The target is the HPt (histidine-containing phosphotransfer) domain-containing protein from Clostridia.

Target sequence: MADKVYVDSDLKALIPKFLENRKEEIVKARTLLKENNFSELAELGHAIKGTGGGYGFNFVTELGAKIEKAAKNEDQDEIKDLVKRLEEHLENAEIIYD

Starting nanobody binder, numbered sequentially: QVQLVESGGGLVQAGGSLRLSCAASGYILSGALIGWFRQAPGKEREGVAAMNIISGIALYADSVKGRFTISRDKGKNTVYLQMDSLKPEDTATYYCAAKQRIGLGDGITQWGQGTQVTVSS

The predicted pose of the binder on its target:
């Protein structure tokens, strides 16, 4: 199932690094979750939340905000689910440049 | 909304440096991307560096990575582009812009007026 993401065409050259950084954040989130490091997970969620809007990845912003909130509640199961949803979104995104 | 004013462009020899400034006045929406874009005659505008104003995380196009650095002041009302090791192919009009896209609608972009950078060989 493709998630359509609309991105300004003049941002095209920046998108490969944008996506690479999100993949690195997923790895970091899973490491922090294994360590029960909720304080760092909250900071990571905050950073993810701040990243998506200008590029057109609004679901990334939404998931970042939810990860931050779940980390402040120390909700391991919810963070695990949110990180999985972020990963699936990035894998399934169909980027449309306009 | 925000008004953006670029400065610092000029003529420089290859291998030289310039520092561009983008002064923002007014309100910048949280979650907005602020960045530097360039357009050479006959070419499409391309983003070369961008920063999220909340996190401070910067991204660069491969063509300028290692040579250009985007930064901001402590007040975060001024964004800079330090341009080192300039090449003739960097010759372009450079624009500062703030971008936001919400949902599936059209993106919103606030552009500055542009500043000319000319790199002579």
């Amino acid at each position: 199932m493709a998630d359509k993401v609309y991105v300004d065409s003049d941002l095209k050259a920046l998108i490969p690094k944008f996506l690479e950084n999100r993949k690195e954040e997923i790895v970091k989130a899973r490491t922090l979750l294994k360590e029960n490091n909720f304080s760092e997970l909250a900071e990571l969620g905050h950073a993810i939340k701040g990243t998506g809007g200008g590029y057109g990845f609004n679901f990334v912003t939404e998931l970042g905000a939810k990860i931050e909130k779940a980390a402040k509640n120390e909700d391991q199961d919810e963070i695990k689910d949110l990180v999985k949803r972020l990963e699936e979104h990035l894998e399934n995104a169909e980027i449309i440049y306009d | 909304q925000v008004q953006l004013v670029e400065s610092g462009g000029g003529l420089v020899q290859a291998g030289g440096s310039l520092r561009l400034s983008c002064a923002a006045s007014g309100y910048i929406l949280s979650g907005a991307l602020i960045g530097w874009f360039r357009q050479a005659p006959g070419k499409e505008r391309e983003g070369v560096a961008a920063m999220n104003i909340i996190s401070g995380i910067a991204l660069y196009a491969d063509s300028v990575k290692g040579r250009f650095t985007i930064s901001r002041d402590k007040g975060k009302n001024t964004v800079y582009l330090q341009m080192d090791s300039l090449k003739p192919e960097d010759t372009a009009t450079y624009y500062c812009a703030a971008k936001q896209r919400i949902g599936l609608g059209d993106g919103i972009t606030q552009w500055g007026q542009g500043t000319q950078v000319t790199v002579s060989s």

Every structure and every effect on binding described here is computed rather than measured.

## Design 1: L59Y

The binder's CDR2 residue L59 rests against target K17, F18 and Y55, so what does L59Y do? It is predicted to weaken binding, and the parent sequence stays. Tyrosine keeps those neighbours, reaches N21 and hydrogen-bonds to R22. These gains do not explain the result, though the larger ring may fit less comfortably.

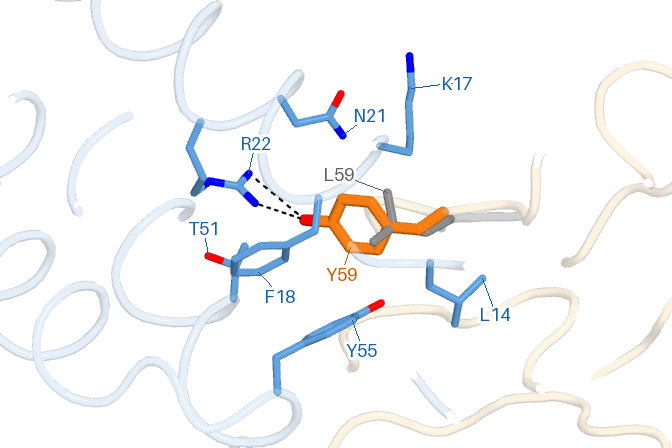
L59Y near target K17, F18, R22 and Y55, with the old side chain gray, the new one orange and target residues blue. Dashes in these pictures mark polar contacts in a single prediction; the text goes by what most predictions agree on, which may be fewer bonds.

## Design 2: G31L+I102T

G31 in CDR1 grazes target G50, G53 and G54, and I102 in CDR3 grazes N58. What follows from replacing both? Predicted binding hardly changes, and the pair is dropped. Neither new residue makes steady contact, and the binder shifts. Its K99 loses a salt bridge to target D10 while its W111 settles against D10, perhaps compensating.

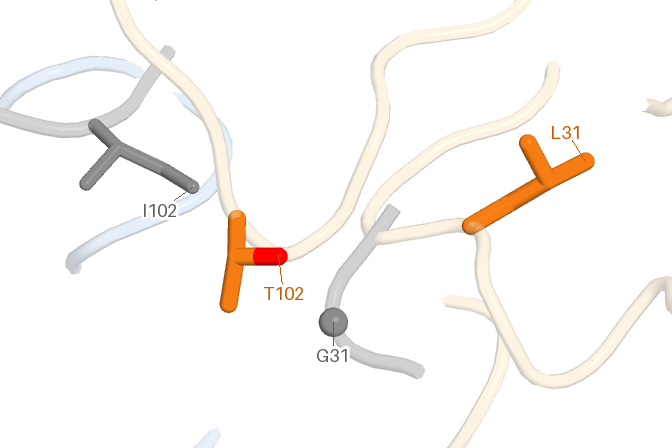
G31L+I102T, with the old binder laid onto the new pose.

## Design 3: N52Y

N52 in CDR2 hydrogen-bonds to the backbone of target G50. How does tyrosine fare here? It is expected to hurt and is not kept. Y52 lies against F18, G50, T51 and Y55 and bonds to the T51 backbone instead. A ring may be too bulky this close to the target helix.

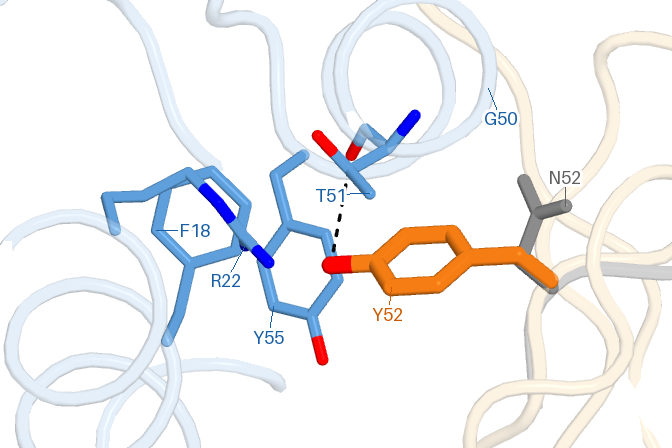
N52Y beside target F18, G50, T51 and Y55.

## Design 4: L59H+R101N

L59 lies on target K17, F18 and Y55. R101 in CDR3 forms salt bridges with D8 and D98, touches Y6 and G56, and bonds to the Y6 and G53 backbones. What if both change? Predicted binding stays level, and the parent sequence stands. H59 keeps leucine's neighbours and hydrogen-bonds to N21 and Y55, while N101 only brushes G53. Gain may offset loss, or both may matter little.

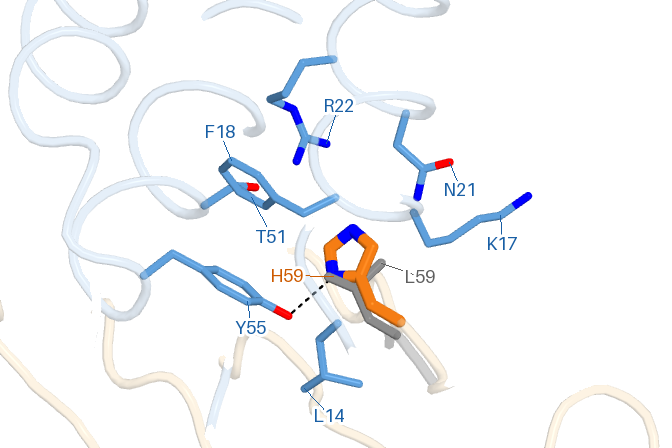
L59H among target K17, F18, N21 and Y55.

## Design 5: R101K

What happens when lysine alone replaces R101, the partner of target Y6, D8 and D98? Binding is predicted to be much the same, so arginine stays. K101 retains the D8 salt bridge and touches G53 and G56, suggesting that the lost links to Y6 and D98 are dispensable.

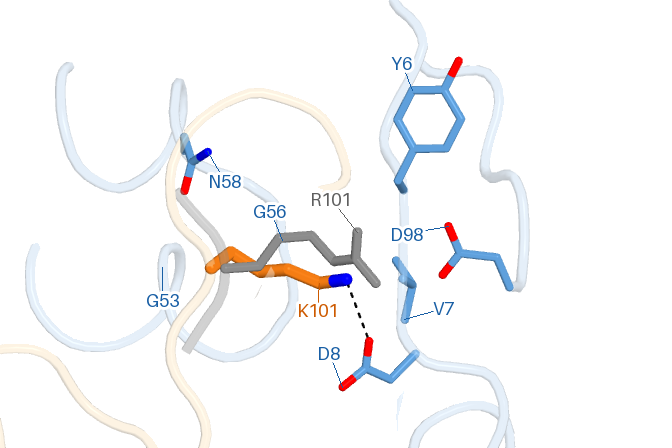
R101K near target Y6, D8, G53, G56 and D98.

## Design 6: N52S

How does serine compare with N52, which bonds to the target's G50 backbone? N52S is predicted to strengthen binding and enters the parent sequence. Serine makes the same bond with a shorter side chain. Together with the tyrosine result, this suggests that space here is tight.

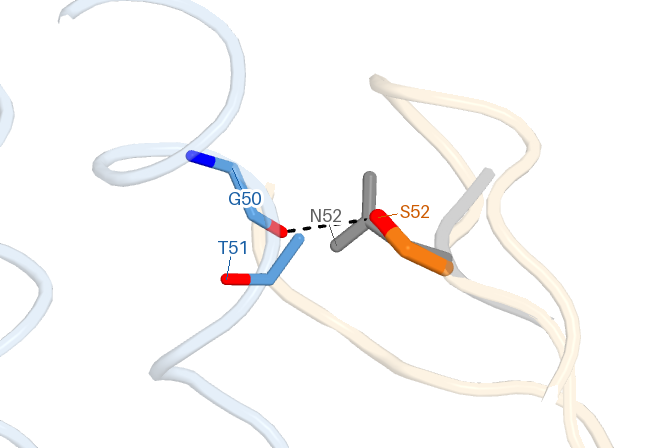
N52S beside target G50 and T51.

## Design 7: K99R

K99 in CDR3 forms salt bridges with target D8 and D10 and leans on L11. What does arginine do there? The replacement is expected to hurt, so lysine remains. R99 loses both bridges and only skims L11 and G54, while binder G31 loses a backbone bond to target G54. Despite its matching charge, arginine's broader tip may fit poorly.

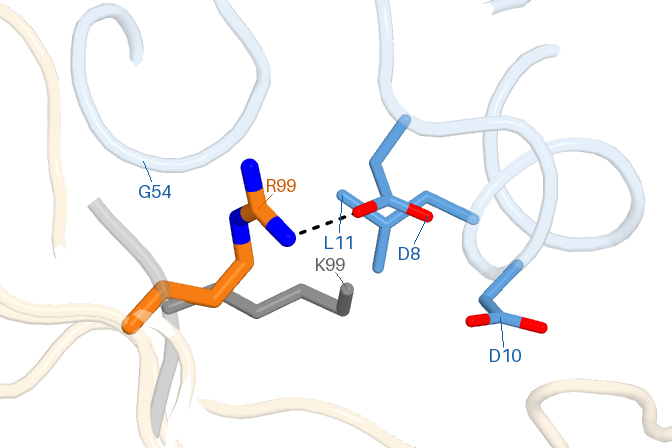
K99R near target D8, D10, L11 and G54.

## Design 8: G31T+G103N

Binder G31 and G103, the latter in CDR3, use their backbones to hydrogen-bond to target G54 and N58 respectively. What comes of giving them side chains? Predicted binding barely moves, and both glycines stay. Neither new residue holds a steady contact, but binder S55 meets target G50 and W111 meets D10, possibly making up the difference.

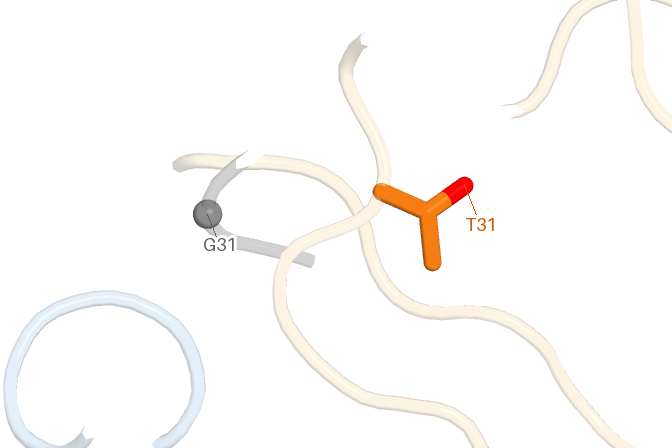
G31T+G103N, with the old binder laid onto the new pose.

## Design 9: I54G+D106K

I54 in CDR2 just reaches target H46, and D106 in CDR3 now has no steady partner. How does this pair of replacements fare? It is expected to help, and both join the parent sequence. G54 grazes target H46 and G50, and K106 makes no lasting contact. Binder S55 now rests on G50 and hydrogen-bonds to T51, while S52 switches to the T51 backbone. Glycine may let CDR2 settle closer, or lysine may suit the target's nearby acidic residues, but neither can be credited alone.

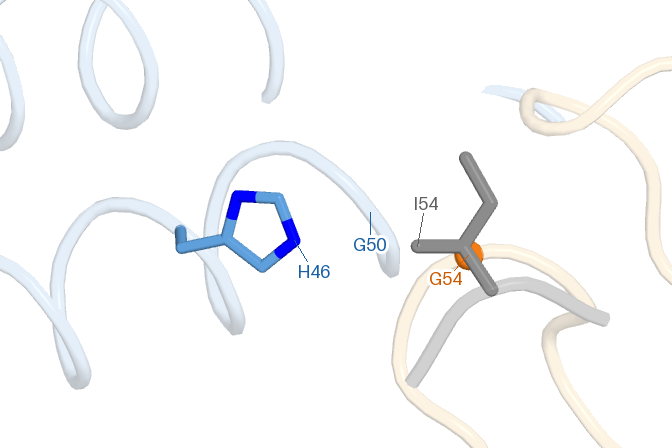
I54G beside target H46 and G50.

## Design 10: K99R+R101A

K99 pairs with target D8 and D10, and R101 with D8 and D98. What if they change together? Binding is predicted to weaken sharply, and the parent sequence is retained. R99 bonds only to the target's G54 backbone, and A101 scarcely reaches G53 and N58. Losing the salt bridges of both positions at once probably explains the large drop.

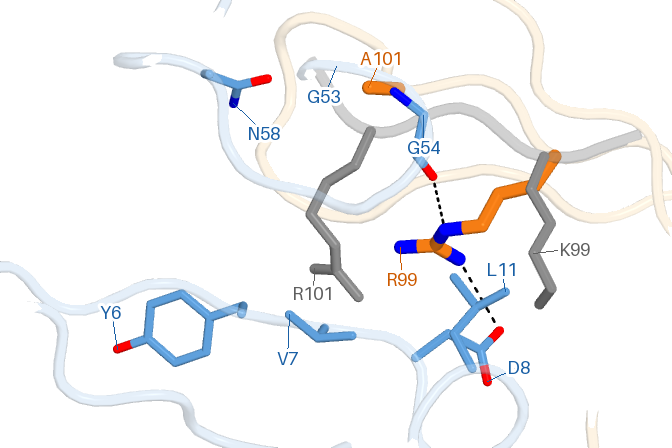
K99R+R101A near target Y6, D8, L11, G53 and G54.

## Design 11: I102Q

I102 only brushes target N58, so what does glutamine change? Its predicted effect is negligible, and it is not adopted. Q102 makes the same faint contact, suggesting that this side chain contributes little.

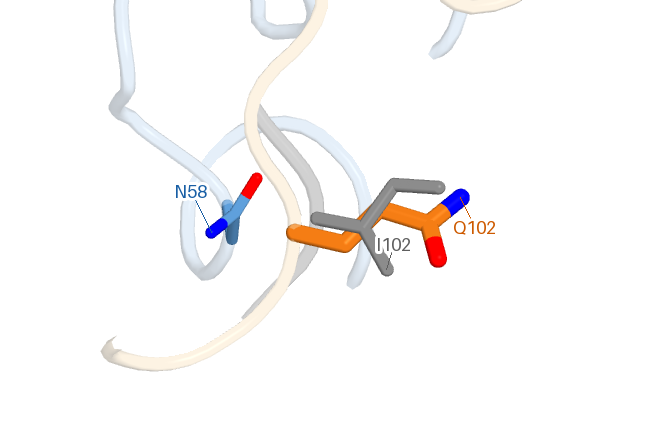
I102Q next to target N58.

## Design 12: S55G

S55 in CDR2 sits against target A47 and G50 and hydrogen-bonds to T51. What does removing its side chain do? S55G is predicted to weaken binding, so serine stays. Glycine barely reaches G50, and binder S52 returns from the T51 backbone to G50. Serine's small hydroxyl side chain probably helps seat the loop on this helix.

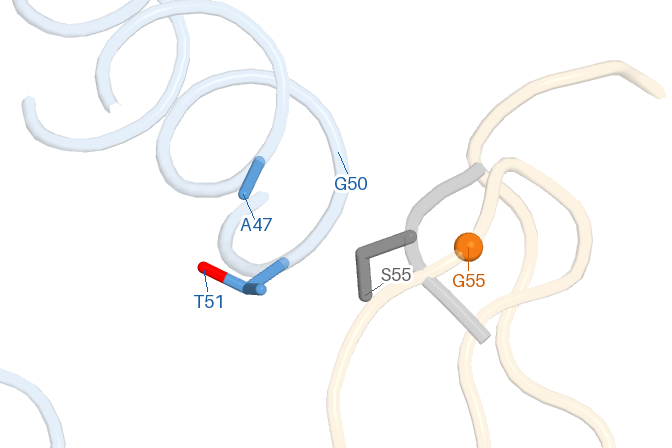
S55G near target A47, G50 and T51.

## Design 13: I57E

I57 in CDR2 lies loosely near target N21, R22, E25, A47 and T51. How does glutamate do here? It is expected to help, and I57E is carried forward. E57 forms a salt bridge with R22, hydrogen-bonds to N21 and rests on T51. These matches to a largely polar patch apparently outweigh the like charge of nearby E25.

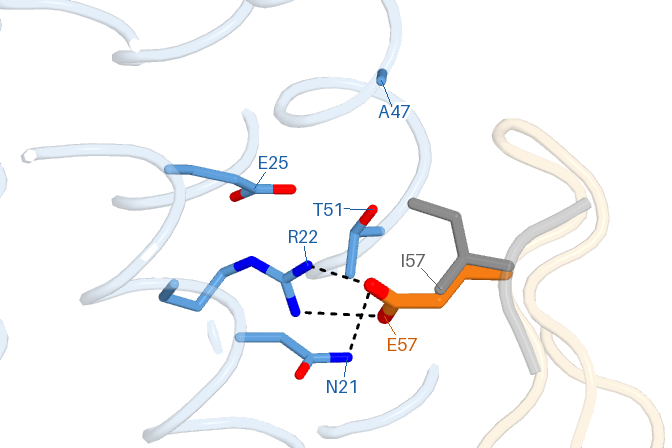
I57E among target N21, R22, E25 and T51.

## Design 14: R101L

R101 now touches target V7 as well as Y6, D8, G53, G56 and D98. What does leucine do in its place? Predicted binding is essentially unchanged, and arginine is kept. L101 contacts only G53, so arginine's extensive network appears to add little while K99 is present.

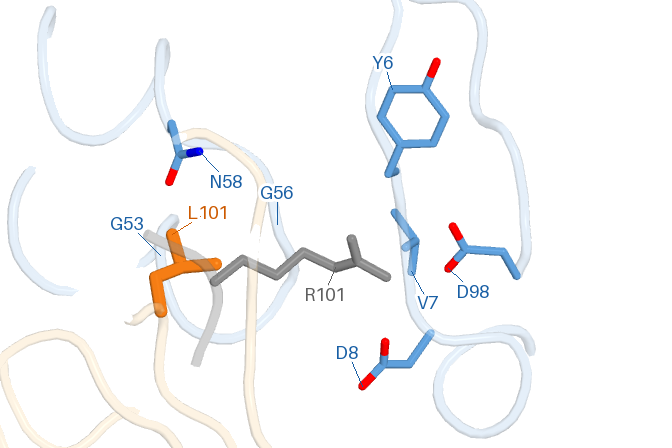
R101L near target Y6, D8, G53 and D98.

## Design 15: K99R

K99 still touches target L11 and pairs with D8 and D10. What does arginine do in the current parent sequence? It is predicted to weaken binding and is set aside. Both salt bridges survive this time, but the L11 contact goes, along with hydrogen bonds from binder G31 to target G54 and binder T109 to target D8. The G31 bond disappears in every K99R design, suggesting that arginine disturbs the surrounding fit.

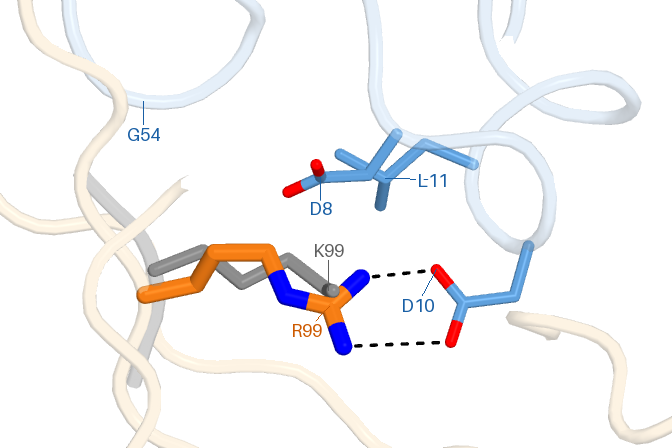
K99R beside target D8, D10, L11 and G54.

## Design 16: L33Y+R101M

L33 in CDR1 nestles against target L11, G54 and Y55, while R101 spans Y6, D8 and D98. What results from replacing both? The pair is expected to hurt and is not kept. Y33 retains leucine's neighbours, M101 only skims G54, and binder S55 lifts away from A47 and G50. Since position 101 tolerates leucine, crowding by tyrosine is plausible, though it is never tested alone.

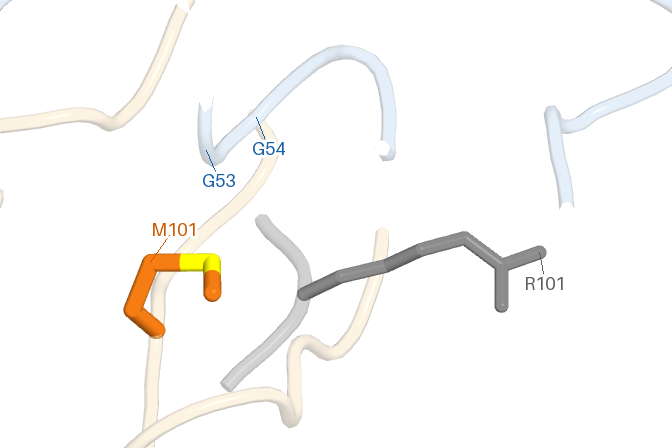
R101M near target G53 and G54, with the old binder laid onto the new pose.

## What the target asks of a binder

The best design is design 13, carrying N52S+I54G+I57E+D106K, and it is predicted to bind far more strongly than the start.

Final sequence: QVQLVESGGGLVQAGGSLRLSCAASGYILSGALIGWFRQAPGKEREGVAAMSIGSGEALYADSVKGRFTISRDKGKNTVYLQMDSLKPEDTATYYCAAKQRIGLGKGITQWGQGTQVTVSS

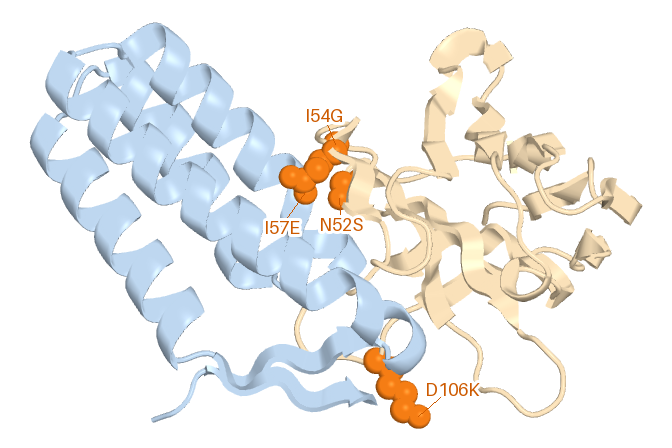
The whole final complex, with the target pale blue, the binder pale orange and side chains that differ from the start as orange spheres.

The predictions favor lysine at binder position 99, facing target D8, D10 and L11. Binder L33 and L59 cover the hydrophobic patch around target L11, F18 and Y55. Framework F37, R45 and G47 also engage target D10, although no replacement tests them.

In CDR2, the predictions favor small polar residues at 52 and 55, near target G50 and T51, and glutamate at 57 opposite R22 and N21. Binder G54 and K106 are supported only as a pair. Positions 101 and 102 appear tolerant.

They argue against tyrosine at 52 or 59, and possibly 33, against glycine at 55, and against arginine at 99, especially with alanine at 101. On this target, a close fit and well-placed charges appear to matter more than extra contacts.